A phenylalanine on a loop, right beside an arginine, was the most distinctive residue of this site on an Ig-like C2-type domain of human neurofascin. An 87-residue minibinder lay across that loop and the neighbouring strands, using the face of its own β-sheet.

Target sequence: PTITKQSAKDHIVDPRDNILIECEAKGNPAPSFHWTRNSRFFNIAKDPRVSMRRRSGTLVIDFRSGGRPEEYEGEYQCFARNKFGTALSNRIRLQVS

Starting binder sequence: SAEKVRQIIAEVKRVSEAAPRDLPYLVELHRRVVEEVLPGAVIRAEADDVDGIYFFTLAVTTAAGRRLSVLTFIDDNGVDVFVLLRS

Predicted complex (target, then binder):
Amino acid sequence: PTITKQSAKDHIVDPRDNILIECEAKGNPAPSFHWTRNSRFFNIAKDPRVSMRRRSGTLVIDFRSGGRPEEYEGEYQCFARNKFGTALSNRIRLQVS
Amino acid sequence: SAEKVRQIIAEVKRVSEAAPRDLPYLVELHRRVVEEVLPGAVIRAEADDVDGIYFFTLAVTTAAGRRLSVLTFIDDNGVDVFVLLRS
Repeated sequence: PTITKQSAKDHIVDPRDNILIECEAKGNPAPSFHWTRNSRFFNIAKDPRVSMRRRSGTLVIDFRSGGRPEEYEGEYQCFARNKFGTALSNRIRLQVS
Repeated sequence: SAEKVRQIIAEVKRVSEAAPRDLPYLVELHRRVVEEVLPGAVIRAEADDVDGIYFFTLAVTTAAGRRLSVLTFIDDNGVDVFVLLRS
């Protein structure tokens, strides 16, 4: 697969907004997407605030039910994987302004 | 070193491809391989099984104090291994 869109390496977000961390990729077969945070597997299924867009690696972190964006600061990396290989995003440092 | 990183990737992939799909066994196997390549390393292992894919994270601190993670994906399509430097 090939990464076609990703957030900037220094990804600074407004604390009043939901957080988007972008990762788009093309591949045949269509790739699956996985994330690390601070070089550890980031299991988004355990966090109800975090979702991933359909057919995409883009993460949306939603604070409408509460929480602090600062909790999600860190270094993220996206892995777009299919049976022919894995494409890695840049390491994306997320900071809340 | 770059050579040690390449060795970890190759060896972890090789043993994981040959091993039965048993989480505790694979965790110990990964630990042993990394210890052999990096004597004196301190290793913390985490494993998870999500949607039929096994994920292993070995957080490694080498004897020299360098910090890295060995990430392994195992599923029906095979084994992928990555080494990431930790700050």

The loop pair was the target's Phe41 and Arg40, and its strands presented His34, Phe79 and Arg81. All structures and binding effects were computed by a model, not measured. Every mutation was in the binder, and each mutant was compared with the parent sequence, meaning the best design up to that point.

## Mutant 1: Ile53Leu

Ile53, on the binder's second strand, only grazed the target's His34. Changing it to leucine left predicted binding about the same, and the parent sequence stayed. Leucine did rest against His34, but that contact brought no evident benefit.

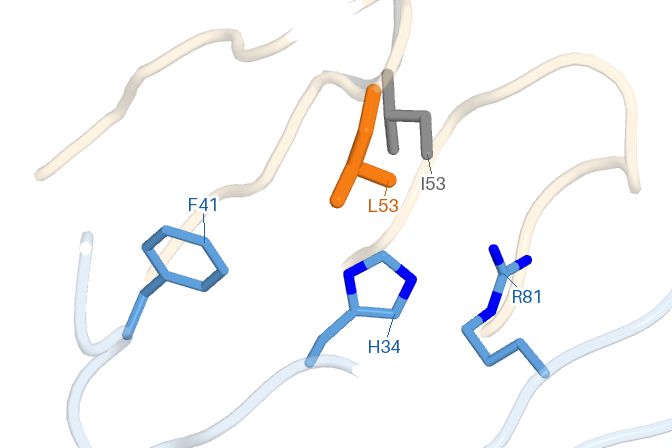
Ile53Leu near target His34, Phe41 and Arg81, with the old side chain in gray, the new one in orange and target residues in blue. The close-ups each come from a single predicted structure, whose polar contacts are dashed; only those that persist from model to model count as bonds in the text.

## Mutant 2: Ile53Ser

The same isoleucine, at the edge of target His34, became a small, polar serine. This was predicted to strengthen binding greatly, and Ile53Ser entered the parent sequence. Serine had no lasting target contact, but binder Asp48 now packed against target Phe41 and Asn43, and binder Asn77 against target Asn82. Removing bulk beside the binder's large Phe55 may have let the sheet settle closer.

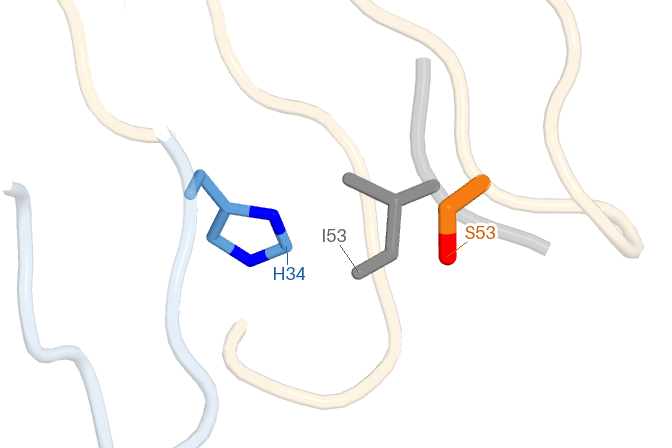
Ile53Ser beside target His34.

## Mutant 3: Phe73Ala, Phe82Ile, Leu84Met

All three original residues touched target Phe79. Phe73 also met the target's His34 and Arg81, Phe82 its Thr86, and Leu84 its Ser39. By the model, this mutant was far less likely to bind. Ala73 merely brushed target Phe41 and Arg81, Ile82 lay against Phe79 and Leu88, and Met84 kept only Ser39. Lost aromatic coverage was a plausible cause, though no single mutation could be blamed.

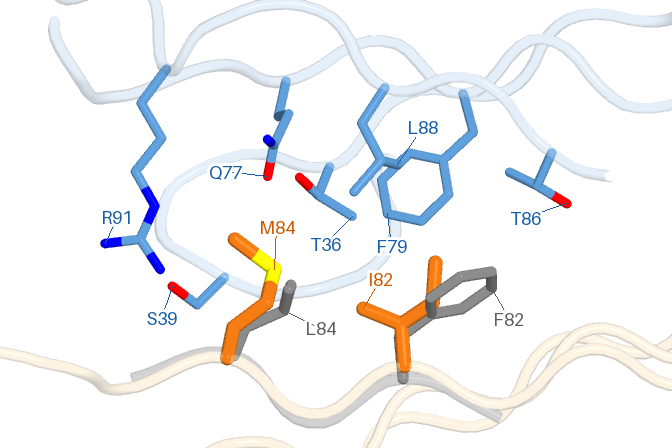
Leu84Met and Phe82Ile with target Ser39, Phe79, Thr86 and Leu88.

## Mutant 4: Glu46Gln, Phe55Leu, Asn77Tyr

Glu46 had formed a salt bridge with target Arg40, Phe55 had covered target His34 and Phe41, and Asn77 had touched target Asn82 and Lys83. Together the mutations made little difference to predicted binding and were not kept. Gln46 traded the salt bridge for a hydrogen bond to the Phe41 backbone, which may have compensated. Leu55 and Tyr77 retained their packing partners, although a hydrogen bond to the Lys83 backbone disappeared.

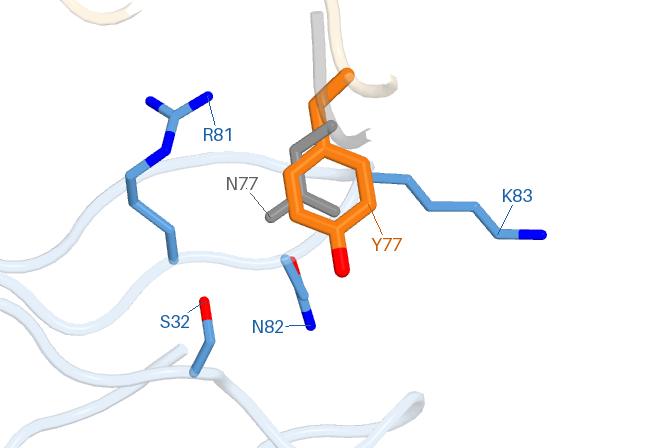
Asn77Tyr near target Arg81, Asn82 and Lys83.

## Mutant 5: Asp75Arg, Leu84Lys, Arg86Lys

In the parent sequence, Asp75 paired with target Arg81, Leu84 sat against target Ser39 and Phe79, and Arg86 also touched Ser39. The combination was predicted to impair binding severely. The model could not place the binder reliably, so there were no new contacts to read. Repulsion from Arg81 and a charge in place of hydrophobic packing were both reasonable suspects.

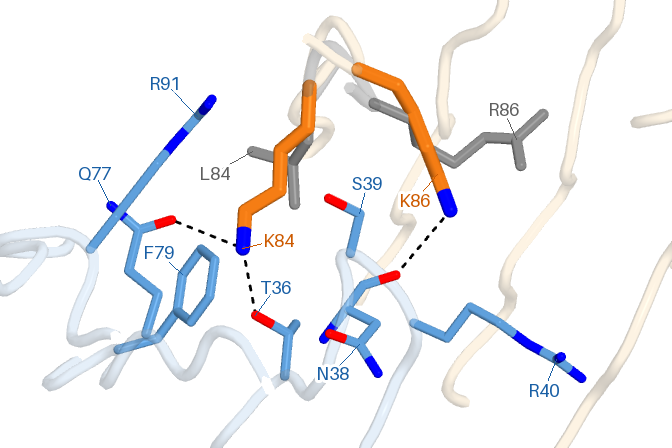
Leu84Lys and Arg86Lys with target Ser39, Arg40, Phe79 and Arg91.

## Mutant 6: Leu84Phe

Leu84, on the fourth strand, spanned target Ser39 and Phe79. A phenylalanine here was predicted to weaken binding. The ring reached target Phe79 and Leu88 but left Ser39. Binder Ser69 also lost its packing on Ser39, and the backbone of binder Leu85 lost its hydrogen bond to target Arg91, suggesting that the larger side chain displaced this end of the sheet.

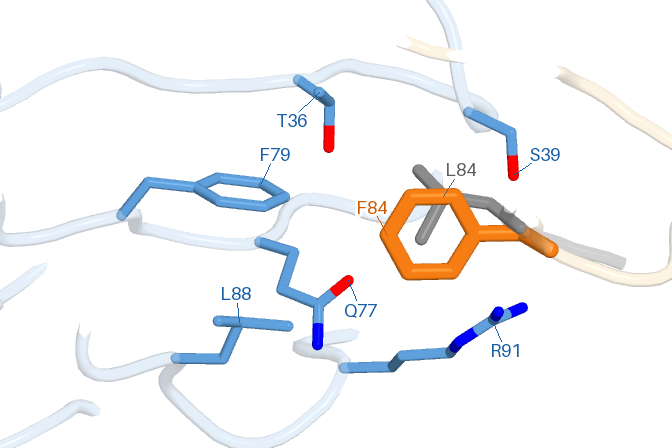
Leu84Phe among target Ser39, Phe79, Leu88 and Arg91.

## Mutant 7: Tyr25Thr, His30Asn, Phe55Ala

Tyr25 and His30 lay in the binder's second helix with no regular target contact, while Phe55 leaned on target His34 and Phe41. The model rated the triple mutant much less likely to bind. Ala55 held only Phe41, and binder Asp48 and Val50 both lost touch with that ring. Thinner packing there may have mattered, but the helix mutations could also have disturbed the binder's fold.

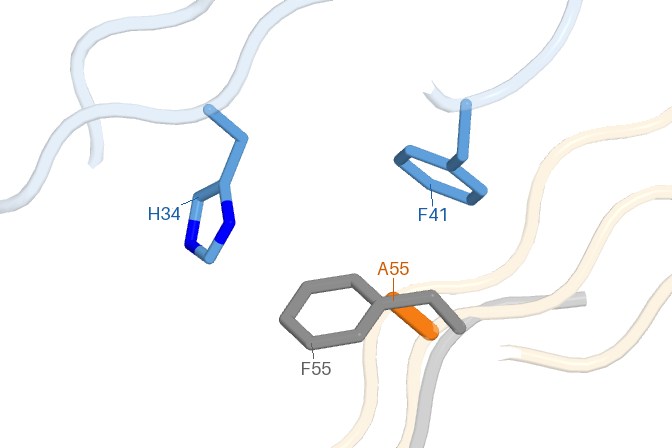
Phe55Ala opposite target His34 and Phe41.

## Mutant 8: Thr57Arg

Thr57, on the second strand, rested on target Arg40 and hydrogen-bonded to the backbone of target Phe41. With arginine there, predicted binding weakened sharply. The new side chain packed on both residues but lacked the hydrogen bond and put a positive charge close to Arg40, a likely source of repulsion. Binder Asp48 also lost its salt bridge to target Lys46.

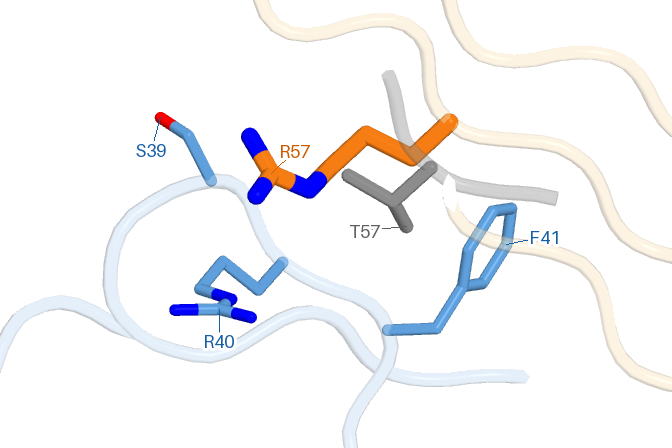
Thr57Arg beside target Ser39, Arg40 and Phe41.

## Mutant 9: Val50His

Val50, on the first strand, touched the ring of target Phe41. Substituting histidine was predicted to impair binding. His50 found no stable partner, and binder Asp48 stopped packing against target Phe41 and Asn43. A compact, nonpolar side chain probably fitted beside this loop better than a polar ring.

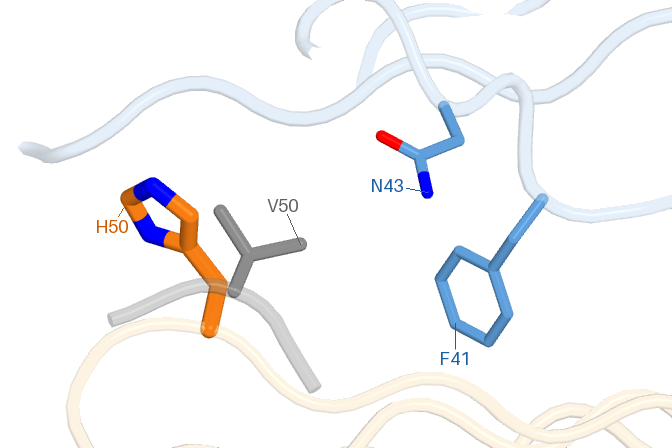
Val50His near target Phe41 and Asn43.

## Mutant 10: Phe55Trp, Leu71Ser, Leu84Arg

These mutations ran across the sheet, where Phe55 met the target's His34 and Phe41, Leu71 its Thr36, Phe41 and Phe79, and Leu84 its Ser39 and Phe79. Binding became far less likely, according to the model, and no dependable bound arrangement emerged. Added bulk, polarity and charge presumably spoiled the hydrophobic face, but their effects could not be separated.

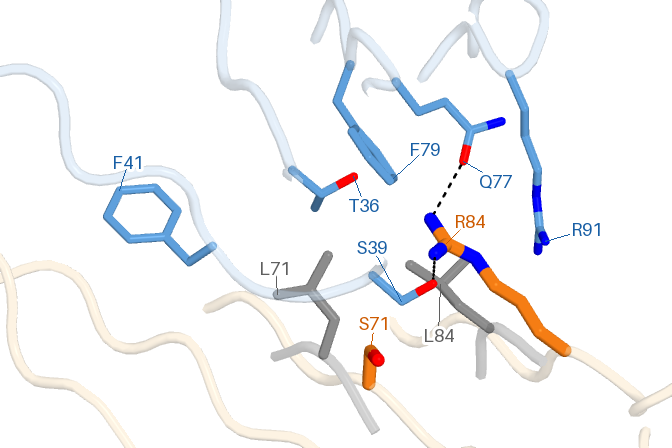
Leu84Arg and Leu71Ser with target Thr36, Ser39, Phe41 and Phe79.

## Mutant 11: Leu71Gly

From the third strand, Leu71 reached target Thr36, Phe41 and Phe79. Removing its side chain was predicted to weaken binding drastically. Glycine made no persistent target contact, and new packing by binder Phe55 and Thr57 did not make up for it. The mutation probably left a central cavity, and glycine's flexibility may also have loosened the strand.

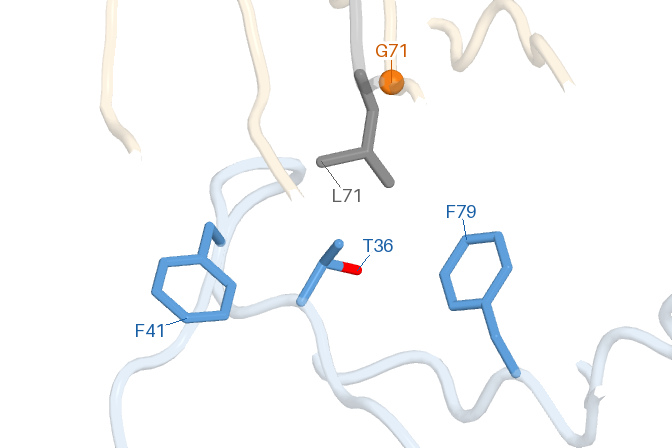
Leu71Gly facing target Thr36, Phe41 and Phe79.

## Mutant 12: Ala10Arg

Ala10 sat in the binder's first helix, away from the target. Arginine had essentially no effect on predicted binding and was not carried forward. It made no target contact either, as expected so far from the interface.

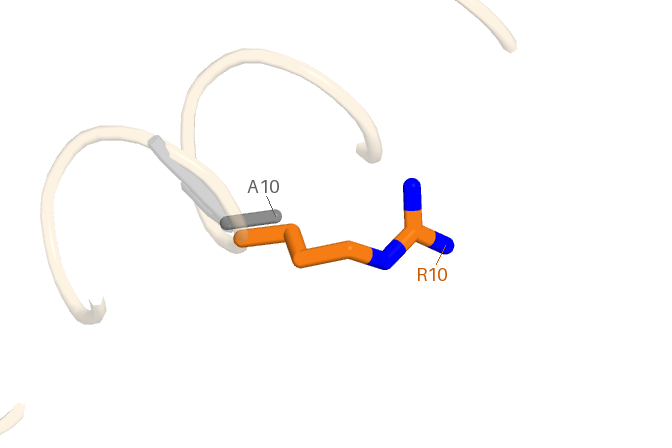
Ala10Arg, with no target residue near enough to draw.

## Mutant 13: Phe55Val

Phe55, lying against target His34 and Phe41, was shortened to valine. The model found this mutant about as likely to bind as the parent sequence, which was retained. Val55 kept Phe41 and gave up His34, while the backbone of binder Leu85 gained a hydrogen bond to target Ser39. An aromatic ring therefore seemed dispensable here.

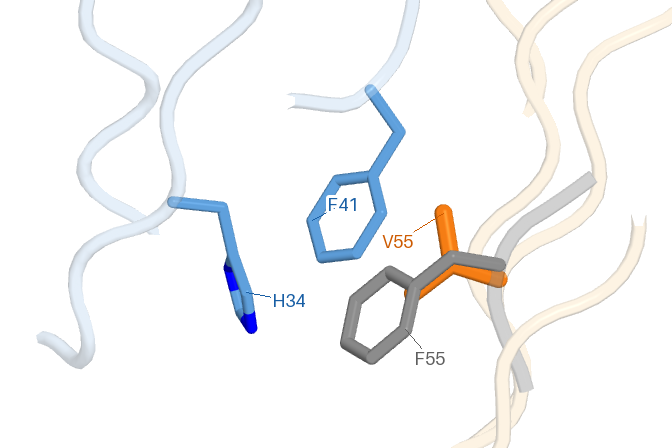
Phe55Val with target His34 and Phe41.

## Mutant 14: Leu85Pro

Leu85, at the end of the fourth strand, hydrogen-bonded through its backbone to target Arg91. Proline was predicted to improve binding, and it joined Ser53 in the parent sequence. Its backbone bonded to both Ser39 and Arg91 of the target, although binder Arg86 came away from Ser39. Proline's ring restricts the backbone and may have held it in a suitable shape for those bonds.

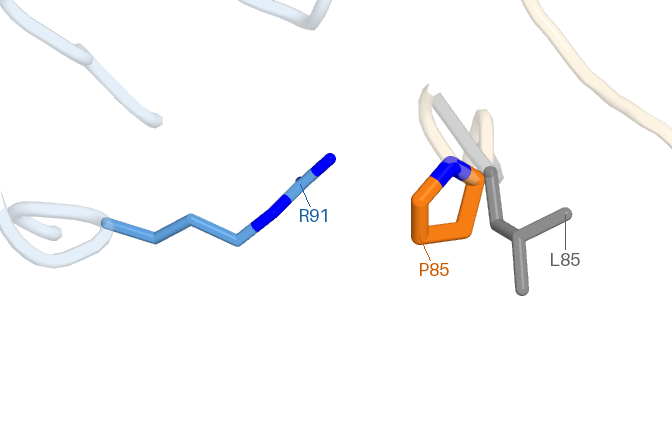
Leu85Pro next to target Arg91.

## Mutant 15: Ser53Leu

Ser53, which had no consistent contact with the target, became leucine. The mutation was predicted to impair binding heavily. Leu53 packed against target His34, but binder Asp48 lost its hydrogen bond and packing with target Asn43 and its salt bridge to target Lys46. With Phe55 still next door on the binder, the extra bulk seemed to cost more than the new contact returned.

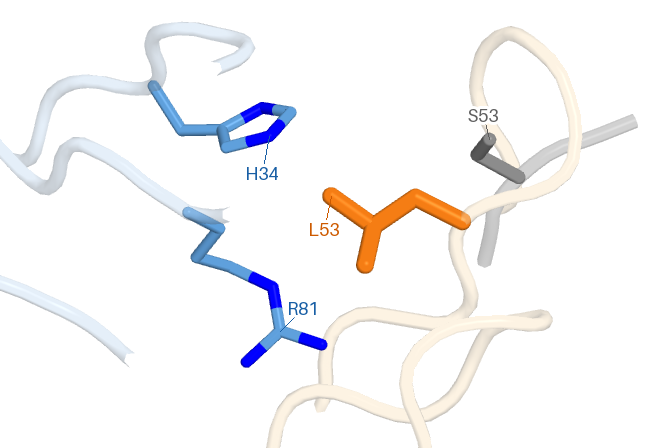
Ser53Leu near target His34 and Arg81.

## Mutant 16: Asp48Phe, Leu71Ser, Pro85Glu

Asp48 had engaged target Phe41, Asn43 and Lys46, Leu71 had touched target Thr36, and the Pro85 backbone had bonded to target Ser39 and Arg91. By the model, replacing all three made binding much less likely. The binder's position was too uncertain to assign contacts. Losing a charge pair, a central hydrophobic side chain or a backbone restraint could each have contributed.

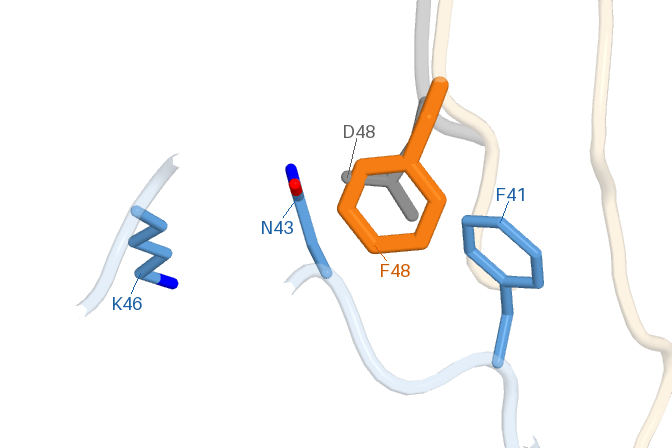
Asp48Phe with target Phe41, Asn43 and Lys46.

## Mutant 17: Glu46Leu

Glu46, on the first strand, was the salt-bridge partner of target Arg40. Leucine was predicted to weaken binding by a wide margin. It had no settled target contact, and binder Asp48 lost its links to target Asn43 and Lys46. Since glutamine had been tolerated in mutant 4, the position probably needed a polar group able to hold the target loop, though not necessarily a charge.

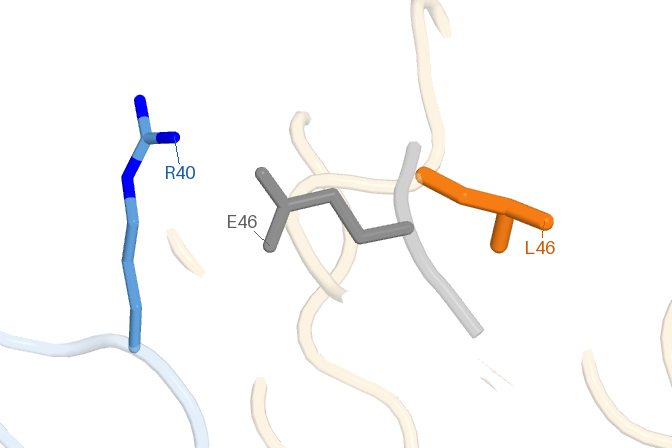
Glu46Leu beside target Arg40.

## Mutant 18: Phe55Val with Pro85

Phe55 still contacted target His34 and Phe41 when valine was tried in the proline-containing parent sequence. Predicted binding again barely moved, and the mutation was not adopted. Val55 touched only Phe41. Binder Leu71 gained target Phe79 while binder Asp80 lost its hydrogen bond to target Thr86, changes that may have roughly cancelled.

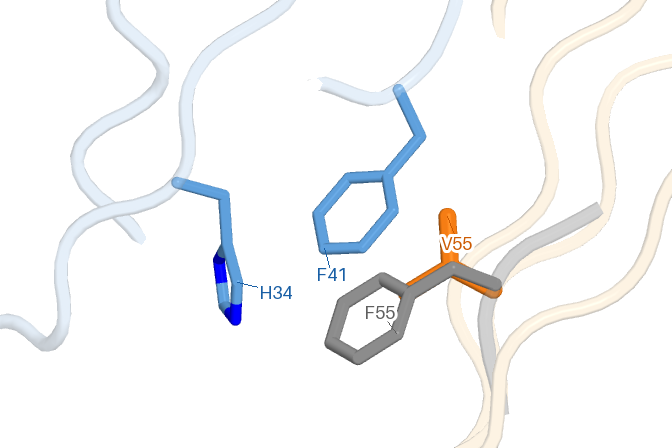
Phe55Val opposite target His34 and Phe41.

## Mutant 19: Ser53Leu, Phe55Ala, Phe56Ile

Of these second-strand residues, only Phe55 had steadily touched the target, at His34 and Phe41. The combination was predicted to strengthen binding and became the parent sequence. Leu53 now covered both target residues, while binder Ala55 and Phe73 touched Phe41 and Ile56 stayed off the interface. Binder Leu71 shifted from target Thr36 to Phe79.

Because Ser53Leu alone had fared so poorly, alanine may have made room for leucine to take over the ring's job. That remained an inference, since Phe56Ile came in at the same time.

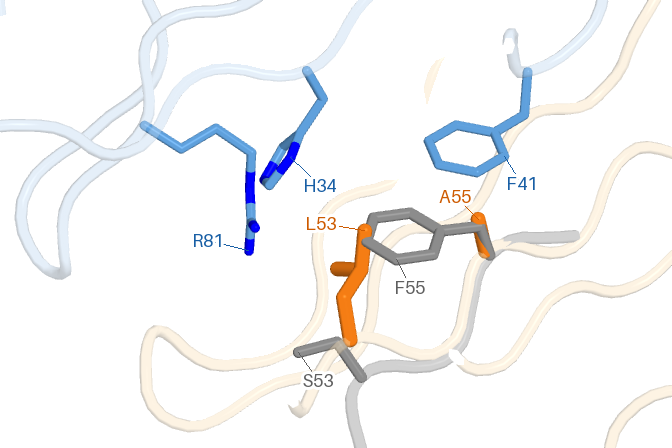
Phe55Ala and Ser53Leu with target His34, Phe41 and Arg81.

## The resulting design

Mutant 19 was the best overall and, by the model, far more likely to bind than the starting binder. It differed from the start by Ile53Leu, Phe55Ala, Phe56Ile and Leu85Pro.

Final binder sequence: SAEKVRQIIAEVKRVSEAAPRDLPYLVELHRRVVEEVLPGAVIRAEADDVDGLYAITLAVTTAAGRRLSVLTFIDDNGVDVFVLPRS

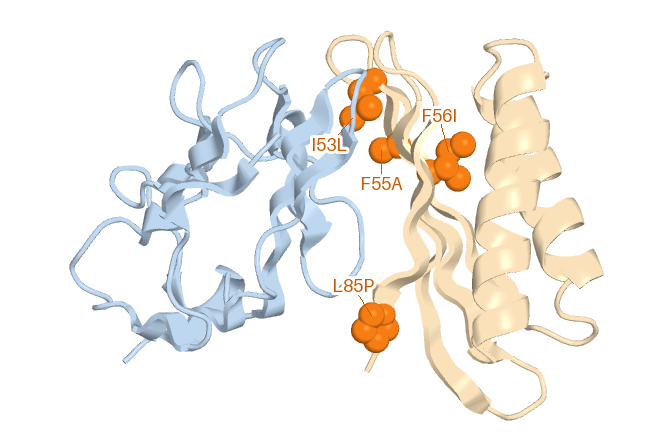
The whole final complex, with the target in pale blue, the binder in pale orange and side chains that differ from the start as orange spheres.

## What this target wanted

The predictions favored a hydrophobic centre, with binder Leu71, Phe73, Phe82 and Leu84 gathered around target Phe79. Single mutations supported keeping the two leucines, whereas the phenylalanines were only changed together. Over target His34 and Phe41, binder positions 53 and 55 did best with one large and one small side chain: Ser53 with Phe55 or, better, Leu53 with Ala55 alongside Ile56.

Around that centre, the model favored polar partners for a positively charged rim. Binder Glu46 paired with target Arg40, Asp48 with target Asn43 and Lys46, and Asp75 and Asp80 with target Arg81. The binder's short Thr57 and Ser69 hydrogen-bonded to the target loop's backbone, and proline suited position 85.

The predictions argued against positive charge facing target Arg40, a nonpolar residue at binder position 46, an emptied position 71, histidine at 50 and phenylalanine at 84. They also disfavored gaining a contact at position 53 at the expense of binder Asp48's hold on the target loop.